Target (Sigma 54 modulation protein / S30EA ribosomal protein from the Microgenomates group, possibly a single domain of it): MGIMELVMRIGFLWSGLDNKKERREGVVRKRLMSLGRLLSNFSKESQRARVGIYKRERWGYRVKFEMELPGKKIFAEGKGKDLIKTVVEVREKVKRQIKGHVERLRGN

Starting binder (a nanobody, numbered straight along the chain as shown): QVQLVESGGGLVRTGGSLRLSCAASGSDSDIFSAKWYRQAPGLQREWIATIDSDGDNTYASSVEGRFTGSRENEETVYLYLNNLEPEDTAVYYCEVRLLFSFRSYWGQGTQVTVSS

A model of the two together, with the target as the first chain:
């Protein structure tokens, strides 16, 4: 039995993380896929996210997230010293924007 | 508005090296992927390198082993040209796709001239 709610597709840009094990991509993807529960009313084509993850000596990590939904571009970013914590912080910003957009559409 | 600035071209002797640069500026100008092309006089534009978002670059057989692409930061990519030969003389172009746009953006080209 599959998990049908996991249809969101995520494209990654990795910068400063040439060692693929340091990317922890599986964990990052899992944290972001939880957003898929908020997207059930949108087409599969609109469930595409692009995520930039940048590691630099001076800042640690910067995470940028973008998704285009009908009627709204969702954009969020964050910085931090911990990759996963920064990803989760950005996810929460995205979650609030998705929820706000969904509520606006319902109030037509 | 996004602007691309290409640089690094010039005149170099056979066997020499150059570093081409393609830098995006403006809001939301993070480069997702880039392709390098070149066009010699009288010839068709030729793809020579792709700098992938994943870091797995690919090259045309005519330049593989001599040219290397790299990503400097969010907004800048390079193409290192090594062991240059006169047949590498061309205008070199950078085509980018930005992280948050599916449009392609092109630079105006930078001239590379390799003398004997």

Structures and outcomes alike are computed, not measured: the effect of each sequence change was inferred from how a structure prediction model scored the interface.

**Mutant 1: Asp54 to Gly**

This change was in CDR2 of the starting nanobody, the first working design. It swapped an acidic side chain for none at all. The model gave no reliable docked pose for the starting binder, so what Asp54 touched can't be said.

The mutant came out ahead in the prediction and became the working design. Gly54 now made a backbone hydrogen bond to the target's Arg23. With no trustworthy "before" pose, the contacts alone don't explain the gain.

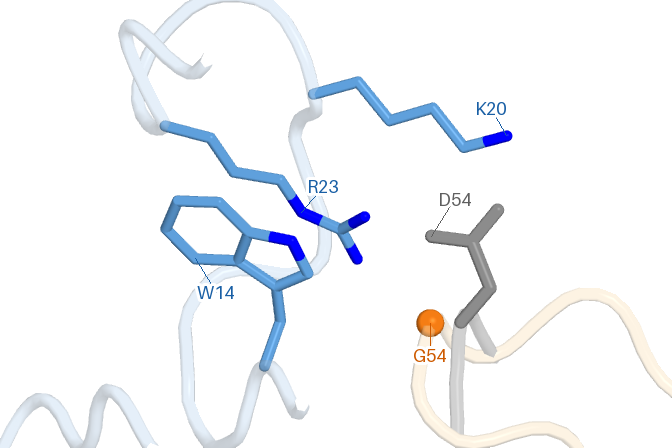
Asp54 to Gly in the binder, with the old side chain in gray, the new residue in orange and target residues Trp14, Lys20 and Arg23 in blue. Dashes in these pictures mark polar contacts in a single prediction; a bond that most other predictions lack is treated as absent in the text.

**Mutant 2: Ser53 to Gly**

Next door in CDR2, the Ser53 side chain hydrogen-bonded to the backbone of the target's Phe12 and packed against Leu13. Its backbone also paired with the backbone of Trp14. Glycine could keep only the last of these.

Predicted affinity decreased, so Ser53 stayed. The backbone pairing with Trp14 survived, while the contacts with Phe12 and Leu13 went. Losing that small polar side chain probably cost something in this context.

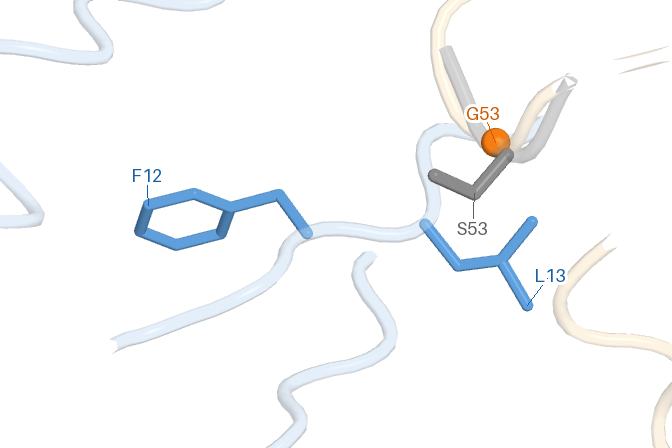
Ser53 to Gly in the binder, near target residues Phe12 and Leu13.

**Mutant 3: Asp52 to Glu**

Asp52, also in CDR2, had no steady contact with the target. Glutamate keeps the negative charge and adds one carbon of length.

The change was expected to reduce affinity by a large margin, and the working design kept Asp52. The model no longer settled on a dependable pose. Since Asp52 touched nothing on the target, the contacts don't explain why.

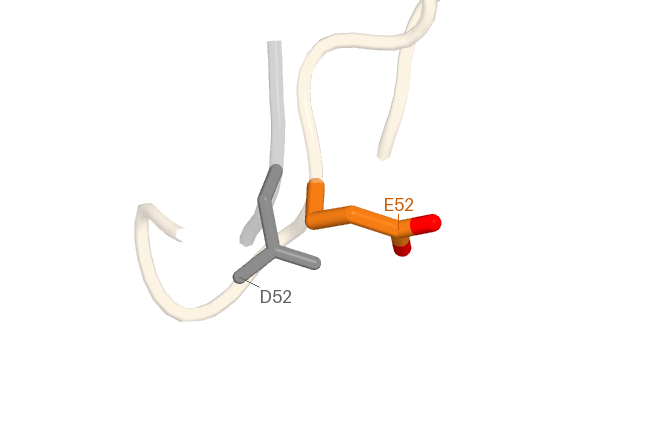
Asp52 to Glu in the binder, where no target residue lies close enough to be drawn.

**Mutant 4: Gly54 to Val**

This returned to the glycine from the first mutant, whose backbone hydrogen-bonded to the target's Arg23. Valine put a branched, greasy side chain there.

The predicted effect was strongly negative, and Gly54 was retained. No reliable pose remained from which to read new contacts. Valine is bulky, stiffens the backbone and offers nothing polar, which probably suits a spot beside an arginine poorly.

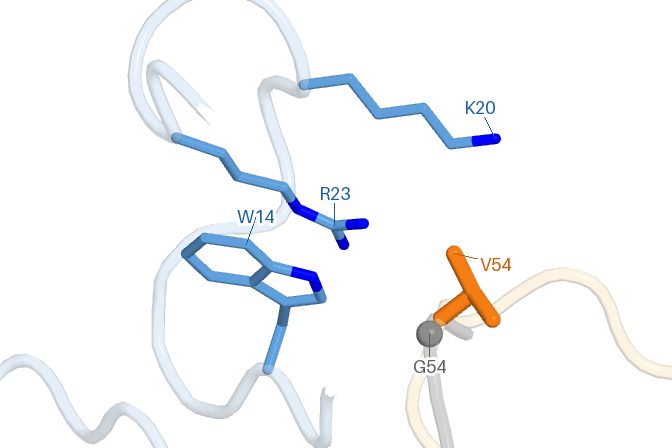
Gly54 to Val in the binder, laid onto the earlier design's pose, with target residues Trp14, Lys20 and Arg23.

**Mutant 5: Phe102 to Leu**

In CDR3, Phe102 packed against two target arginines, Arg48 and Arg50. Leucine is also hydrophobic, but smaller and without a ring.

A large predicted loss followed, so Phe102 stayed. The docked arrangement became uncertain. A likely reason is that leucine lacks the flat aromatic face that can lie against arginine side chains.

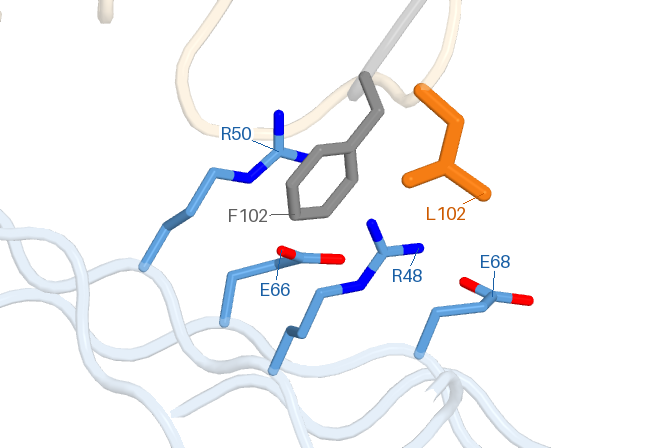
Phe102 to Leu in the binder, near target residues Arg48, Arg50, Glu66 and Glu68.

**Mutant 6: Phe32 to Asp**

Phe32 in CDR1 packed against Gly11, Phe12, Leu13 and Arg50 of the target. Aspartate gave up the ring for a negative charge, with Arg50 nearby as a possible partner.

The mutant came out far behind in the prediction and was not carried forward. The model lost its confident pose. A small charged group probably can't replace an aromatic ring against Phe12 and Leu13, even with an arginine close by.

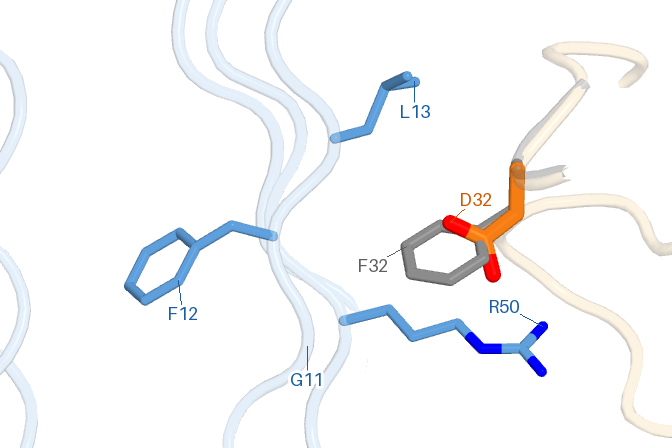
Phe32 to Asp in the binder, laid onto the earlier design's pose, with target residues Gly11, Phe12, Leu13 and Arg50.

**Mutant 7: Phe32 to Glu**

The same phenylalanine, with the same four neighbors, was changed to the longer acid, which has more reach toward Arg50.

Predicted affinity again decreased sharply, leaving Phe32 in place. Once more there was no pose to trust. The extra length didn't rescue the acid, which fits the idea that this spot mainly wants a hydrophobic group.

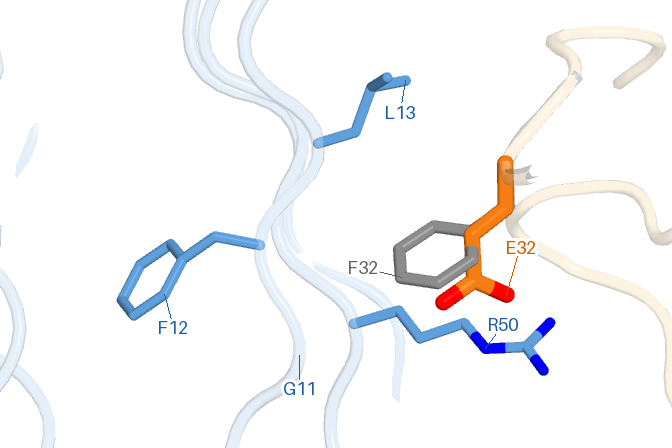
Phe32 to Glu in the binder, laid onto the earlier design's pose, with target residues Gly11, Phe12, Leu13 and Arg50.

**Mutant 8: Asp30 to Ser**

Asp30, also in CDR1, hydrogen-bonded to the target's Tyr54 and formed a salt bridge with Lys64. Serine can still hydrogen-bond but carries no charge.

This was a large predicted loss, and the working design kept Asp30. The new contacts couldn't be read with any confidence. Losing the negative charge opposite Lys64 is the likeliest reason.

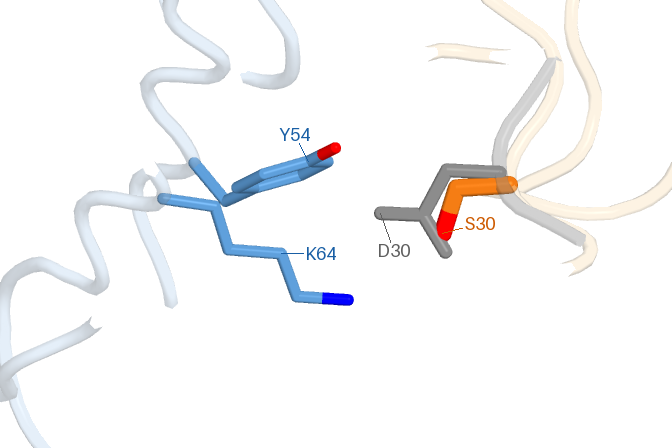
Asp30 to Ser in the binder, laid onto the earlier design's pose, with target residues Tyr54 and Lys64.

**Mutant 9: Asp30 to Ala, Phe100 to Ser, Phe102 to Trp**

Three changes came together. Asp30 held Tyr54 and Lys64 as before, Phe100 in CDR3 packed against the target's Glu66 and Phe75, and Phe102 packed against Arg48 and Arg50.

The combination was expected to reduce affinity severely, and none of it was kept. No dependable pose came back. The mutant lost both a charge facing Lys64 and a ring facing Phe75, but the triple can't show how much each change mattered.

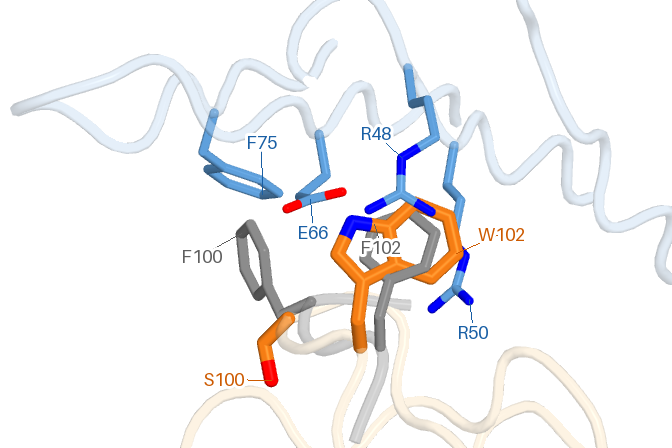
Phe102 to Trp and Phe100 to Ser in the binder, laid onto the earlier design's pose, with target residues Arg48, Arg50, Glu66 and Phe75.

**Mutant 10: Asp30 to Lys, Phe32 to Trp, Ser53 to Thr**

Here Asp30, partner of Tyr54 and Lys64, had its charge reversed. Phe32, packed on Gly11, Phe12, Leu13 and Arg50, took a larger ring. Ser53, which held Phe12, Leu13 and Trp14, gained a methyl group.

The predicted effect was negative, and large. The working design stood, and the mutant's binding mode was unclear. A lysine facing Lys64 would put like charges together, a plausible contributor, though the other two changes can't be cleared.

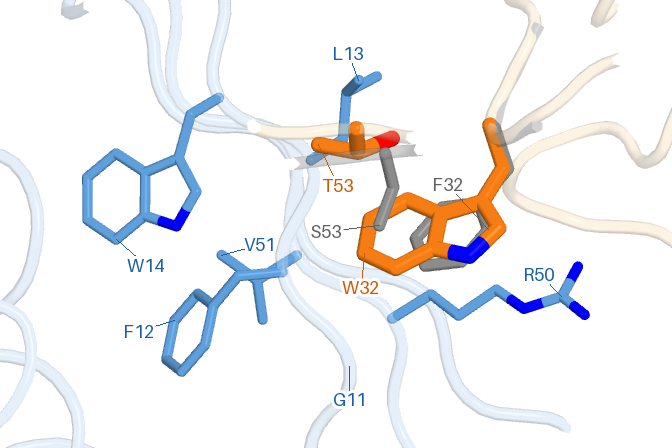
Phe32 to Trp and Ser53 to Thr in the binder, laid onto the earlier design's pose, with target residues Gly11, Phe12, Leu13, Trp14, Arg50 and Val51.

**Mutant 11: Leu99 to Tyr, Phe100 to Ser, Phe102 to Gln**

All three changes fell in CDR3. Leu99 packed against the target's Arg50, Gly52 and Lys64, Phe100 against Glu66 and Phe75, and Phe102 against Arg48 and Arg50.

The mutant came out far behind in the prediction, so all three original residues stayed. The model couldn't place it reliably. Two aromatic rings had become polar side chains, which probably weakened the packing, but the share of each change is unknown.

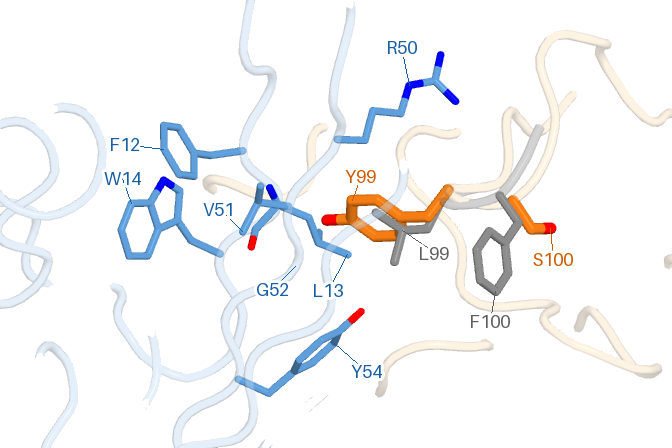
Leu99 to Tyr and Phe100 to Ser in the binder, laid onto the earlier design's pose, with target residues Phe12, Leu13, Trp14, Arg50, Val51, Gly52 and Tyr54.

**Mutant 12: Ser53 to Arg, Phe100 to Leu, Phe102 to Trp**

Ser53 still held Phe12, Leu13 and Trp14, Phe100 still packed on Glu66 and Phe75, and Phe102 on Arg48 and Arg50. The changes brought in a long positive side chain, a smaller hydrophobic one and a larger ring.

Predicted affinity decreased greatly, and nothing was carried forward. Again no trustworthy pose emerged. Arginine is far bulkier than serine and may not have fitted, but this mutant doesn't isolate it.

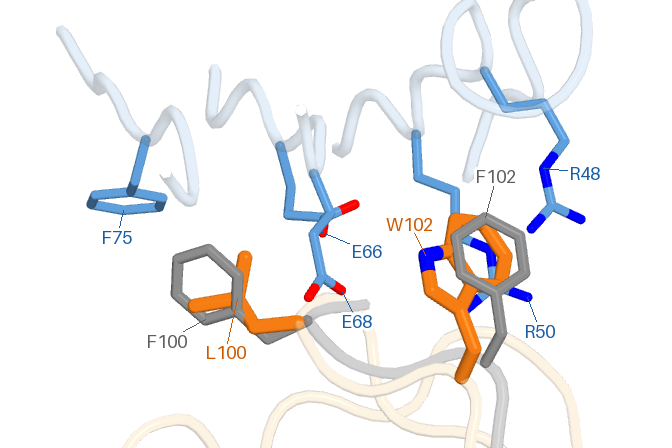
Phe100 to Leu and Phe102 to Trp in the binder, laid onto the earlier design's pose, with target residues Arg48, Arg50, Glu66, Glu68 and Phe75.

**Mutant 13: Ser53 to Gly, Gly54 to Asp, Ser104 to Asn**

This mutant repeated the glycine at 53, restored the original aspartate at 54, and changed Ser104 in CDR3, which had no steady target contact. Ser53 held Phe12, Leu13 and Trp14, and the backbone of Gly54 held Arg23.

The trio was a predicted gain, and all three changes entered the working design. Gly53 kept its backbone pairing with Trp14, Asp54 made only slight contact with Phe12, Trp14 and Arg23, and Asn104 made no steady contact.

Elsewhere, Asp30 now also packed on Tyr54, Glu74 in the framework hydrogen-bonded to Ser15, and Arg97 packed on Arg50. In exchange, backbone hydrogen bonds from Leu98 and Ser101 to Arg50 were lost, as was Phe102's packing on Arg48. The gain may come from this wider resettling, and it can't be credited to any one change.

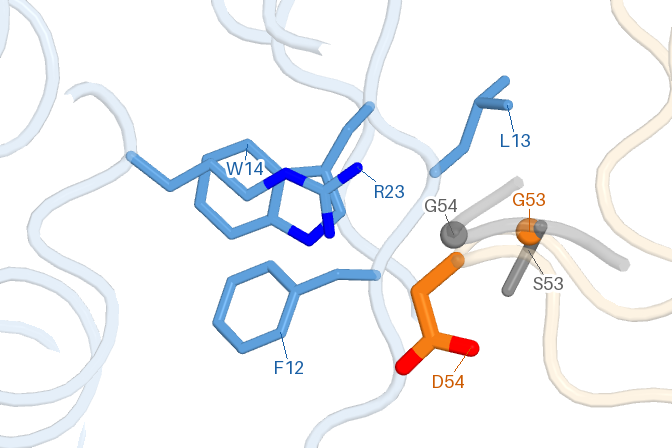
Ser53 to Gly and Gly54 to Asp in the binder, near target residues Phe12, Leu13, Trp14 and Arg23.

**Mutant 14: Leu99 to Val, Phe100 to Arg, Ser101 to Arg**

In the new working design, Leu99 packed on Arg50, Lys64 and Glu66. Phe100 packed on Lys64, Phe65, Glu66, Phe75 and Glu77, with a backbone hydrogen bond to Glu66. Ser101 only grazed Glu66.

The changes were expected to reduce affinity by a wide margin, and the working design was unchanged. The pose was no longer reliable. Two added positive charges near Lys64 and Arg50 may have hurt despite the acids nearby, but the changes weren't separated.

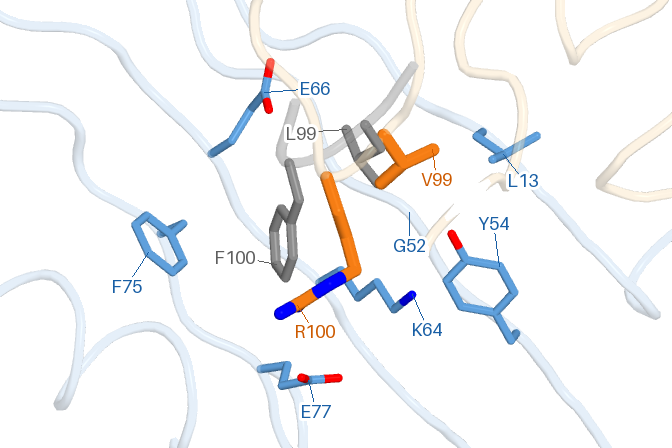
Phe100 to Arg and Leu99 to Val in the binder, laid onto the earlier design's pose, with target residues Leu13, Gly52, Tyr54, Lys64, Glu66, Phe75 and Glu77.

**Mutant 15: Phe100 to Met**

Now Phe100 was changed alone, from the same set of contacts. Methionine is hydrophobic and flexible, but has no ring.

The predicted loss was large, and Phe100 remained. Met100 packed only on Phe75, and its backbone hydrogen bond to Glu66 was gone. Leu99 also lost its packing on Glu66, and Phe102 its packing on Phe75. Methionine probably couldn't replace the broad, rigid ring that fills this spot.

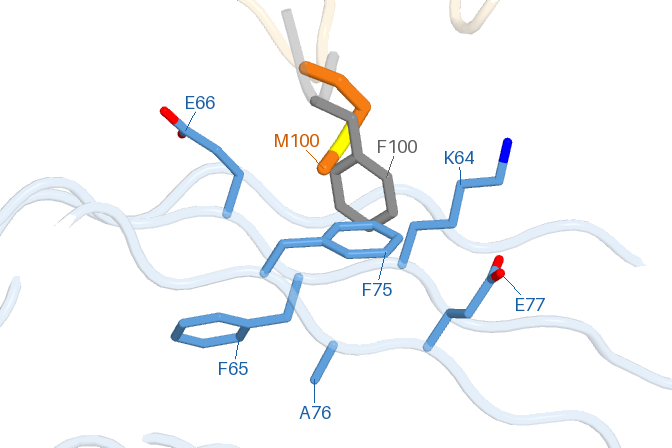
Phe100 to Met in the binder, near target residues Lys64, Phe65, Glu66, Phe75, Ala76 and Glu77.

**Mutant 16: Arg97 to Tyr**

Arg97, at the start of CDR3, formed a salt bridge with the target's Glu66 but also packed against Arg50, a like charge. Tyrosine gave up the salt bridge for an uncharged ring with a hydroxyl.

The predicted effect was positive, and Tyr97 joined the working design. It hydrogen-bonded to both Arg50 and Glu66 and packed on both. Removing the repulsion with Arg50 while still engaging Glu66 is a likely reason.

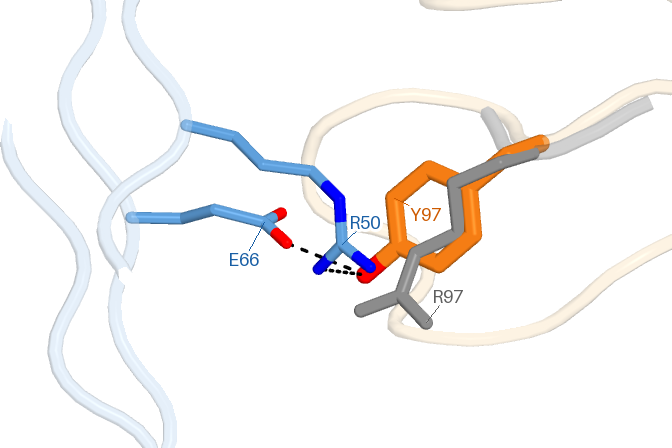
Arg97 to Tyr in the binder, near target residues Arg50 and Glu66.

**Mutant 17: Asp54 to Ala, Leu99 to Gln, Phe102 to Leu**

Asp54 made slight contact with Phe12, Trp14, Lys20 and Arg23. Leu99 packed on Arg50, Lys64 and Glu66, while Phe102 now packed on Glu66, Glu68, Lys73 and Phe75.

Predicted affinity decreased heavily, and all three changes were dropped. No confident pose survived. Less hydrophobic surface in CDR3 is a reasonable suspect, but the blame can't be divided.

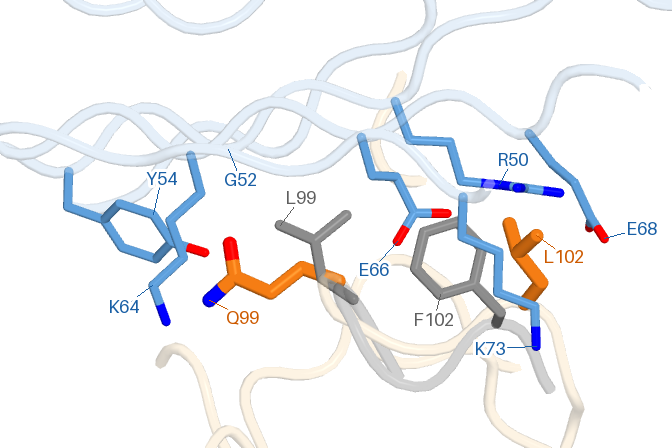
Leu99 to Gln and Phe102 to Leu in the binder, laid onto the earlier design's pose, with target residues Arg50, Gly52, Tyr54, Lys64, Glu66, Glu68 and Lys73.

**Where it ended up**

The best design overall was therefore mutant 16, far ahead of the start in the prediction and with a confident modelled interface. It differs from the start by Gly53, Tyr97 and Asn104; position 54 is back to aspartate.

Final binder: QVQLVESGGGLVRTGGSLRLSCAASGSDSDIFSAKWYRQAPGLQREWIATIDGDGDNTYASSVEGRFTGSRENEETVYLYLNNLEPEDTAVYYCEVYLLFSFRNYWGQGTQVTVSS

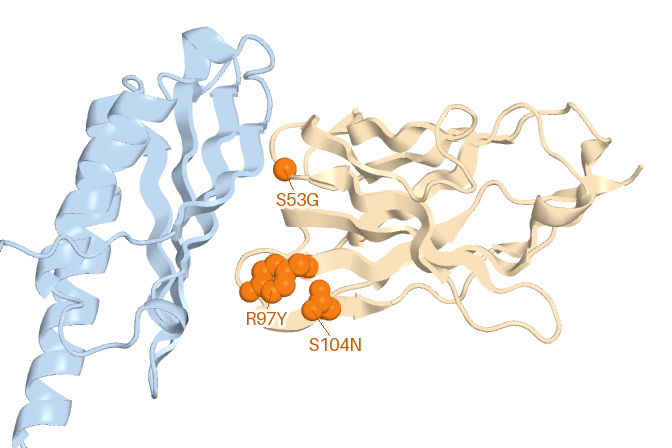
The whole final complex, with the target in pale blue, the binder in pale orange and the side chains that differ from the start as orange spheres.

**What this target wants from a binder**

The predictions favor an aromatic, hydrophobic core with charges matched around it. Phe32 suits the patch formed by Gly11, Phe12, Leu13 and Arg50; both acids failed there on their own, and tryptophan was tried only alongside other changes. Phe100 and Phe102 cover the strands around Glu66 and Phe75. Methionine at 100 and leucine at 102 each lost heavily alone, so greasiness without a ring seems not to be enough. Leu99 is worth keeping too, though its replacements were tested only in combinations.

At position 30, the predictions favor a negative charge facing Lys64, next to Tyr54. Serine failed there alone, and alanine and lysine failed in company. At position 97, tyrosine looks better than arginine, because it can engage Arg50 and Glu66 without bringing a like charge up to Arg50.

CDR2 depends more on context. Glycine at 53 fell behind beside Gly54, yet was part of a gain together with Asp54 and Asn104. Valine at 54 is best avoided, and Asp52 is best left alone, although its contacts don't say why. The value of Asn104 was never isolated. Above all, the predictions warn against trading the CDR3 rings for small, polar or flexible side chains, and against placing positive charge opposite Lys64.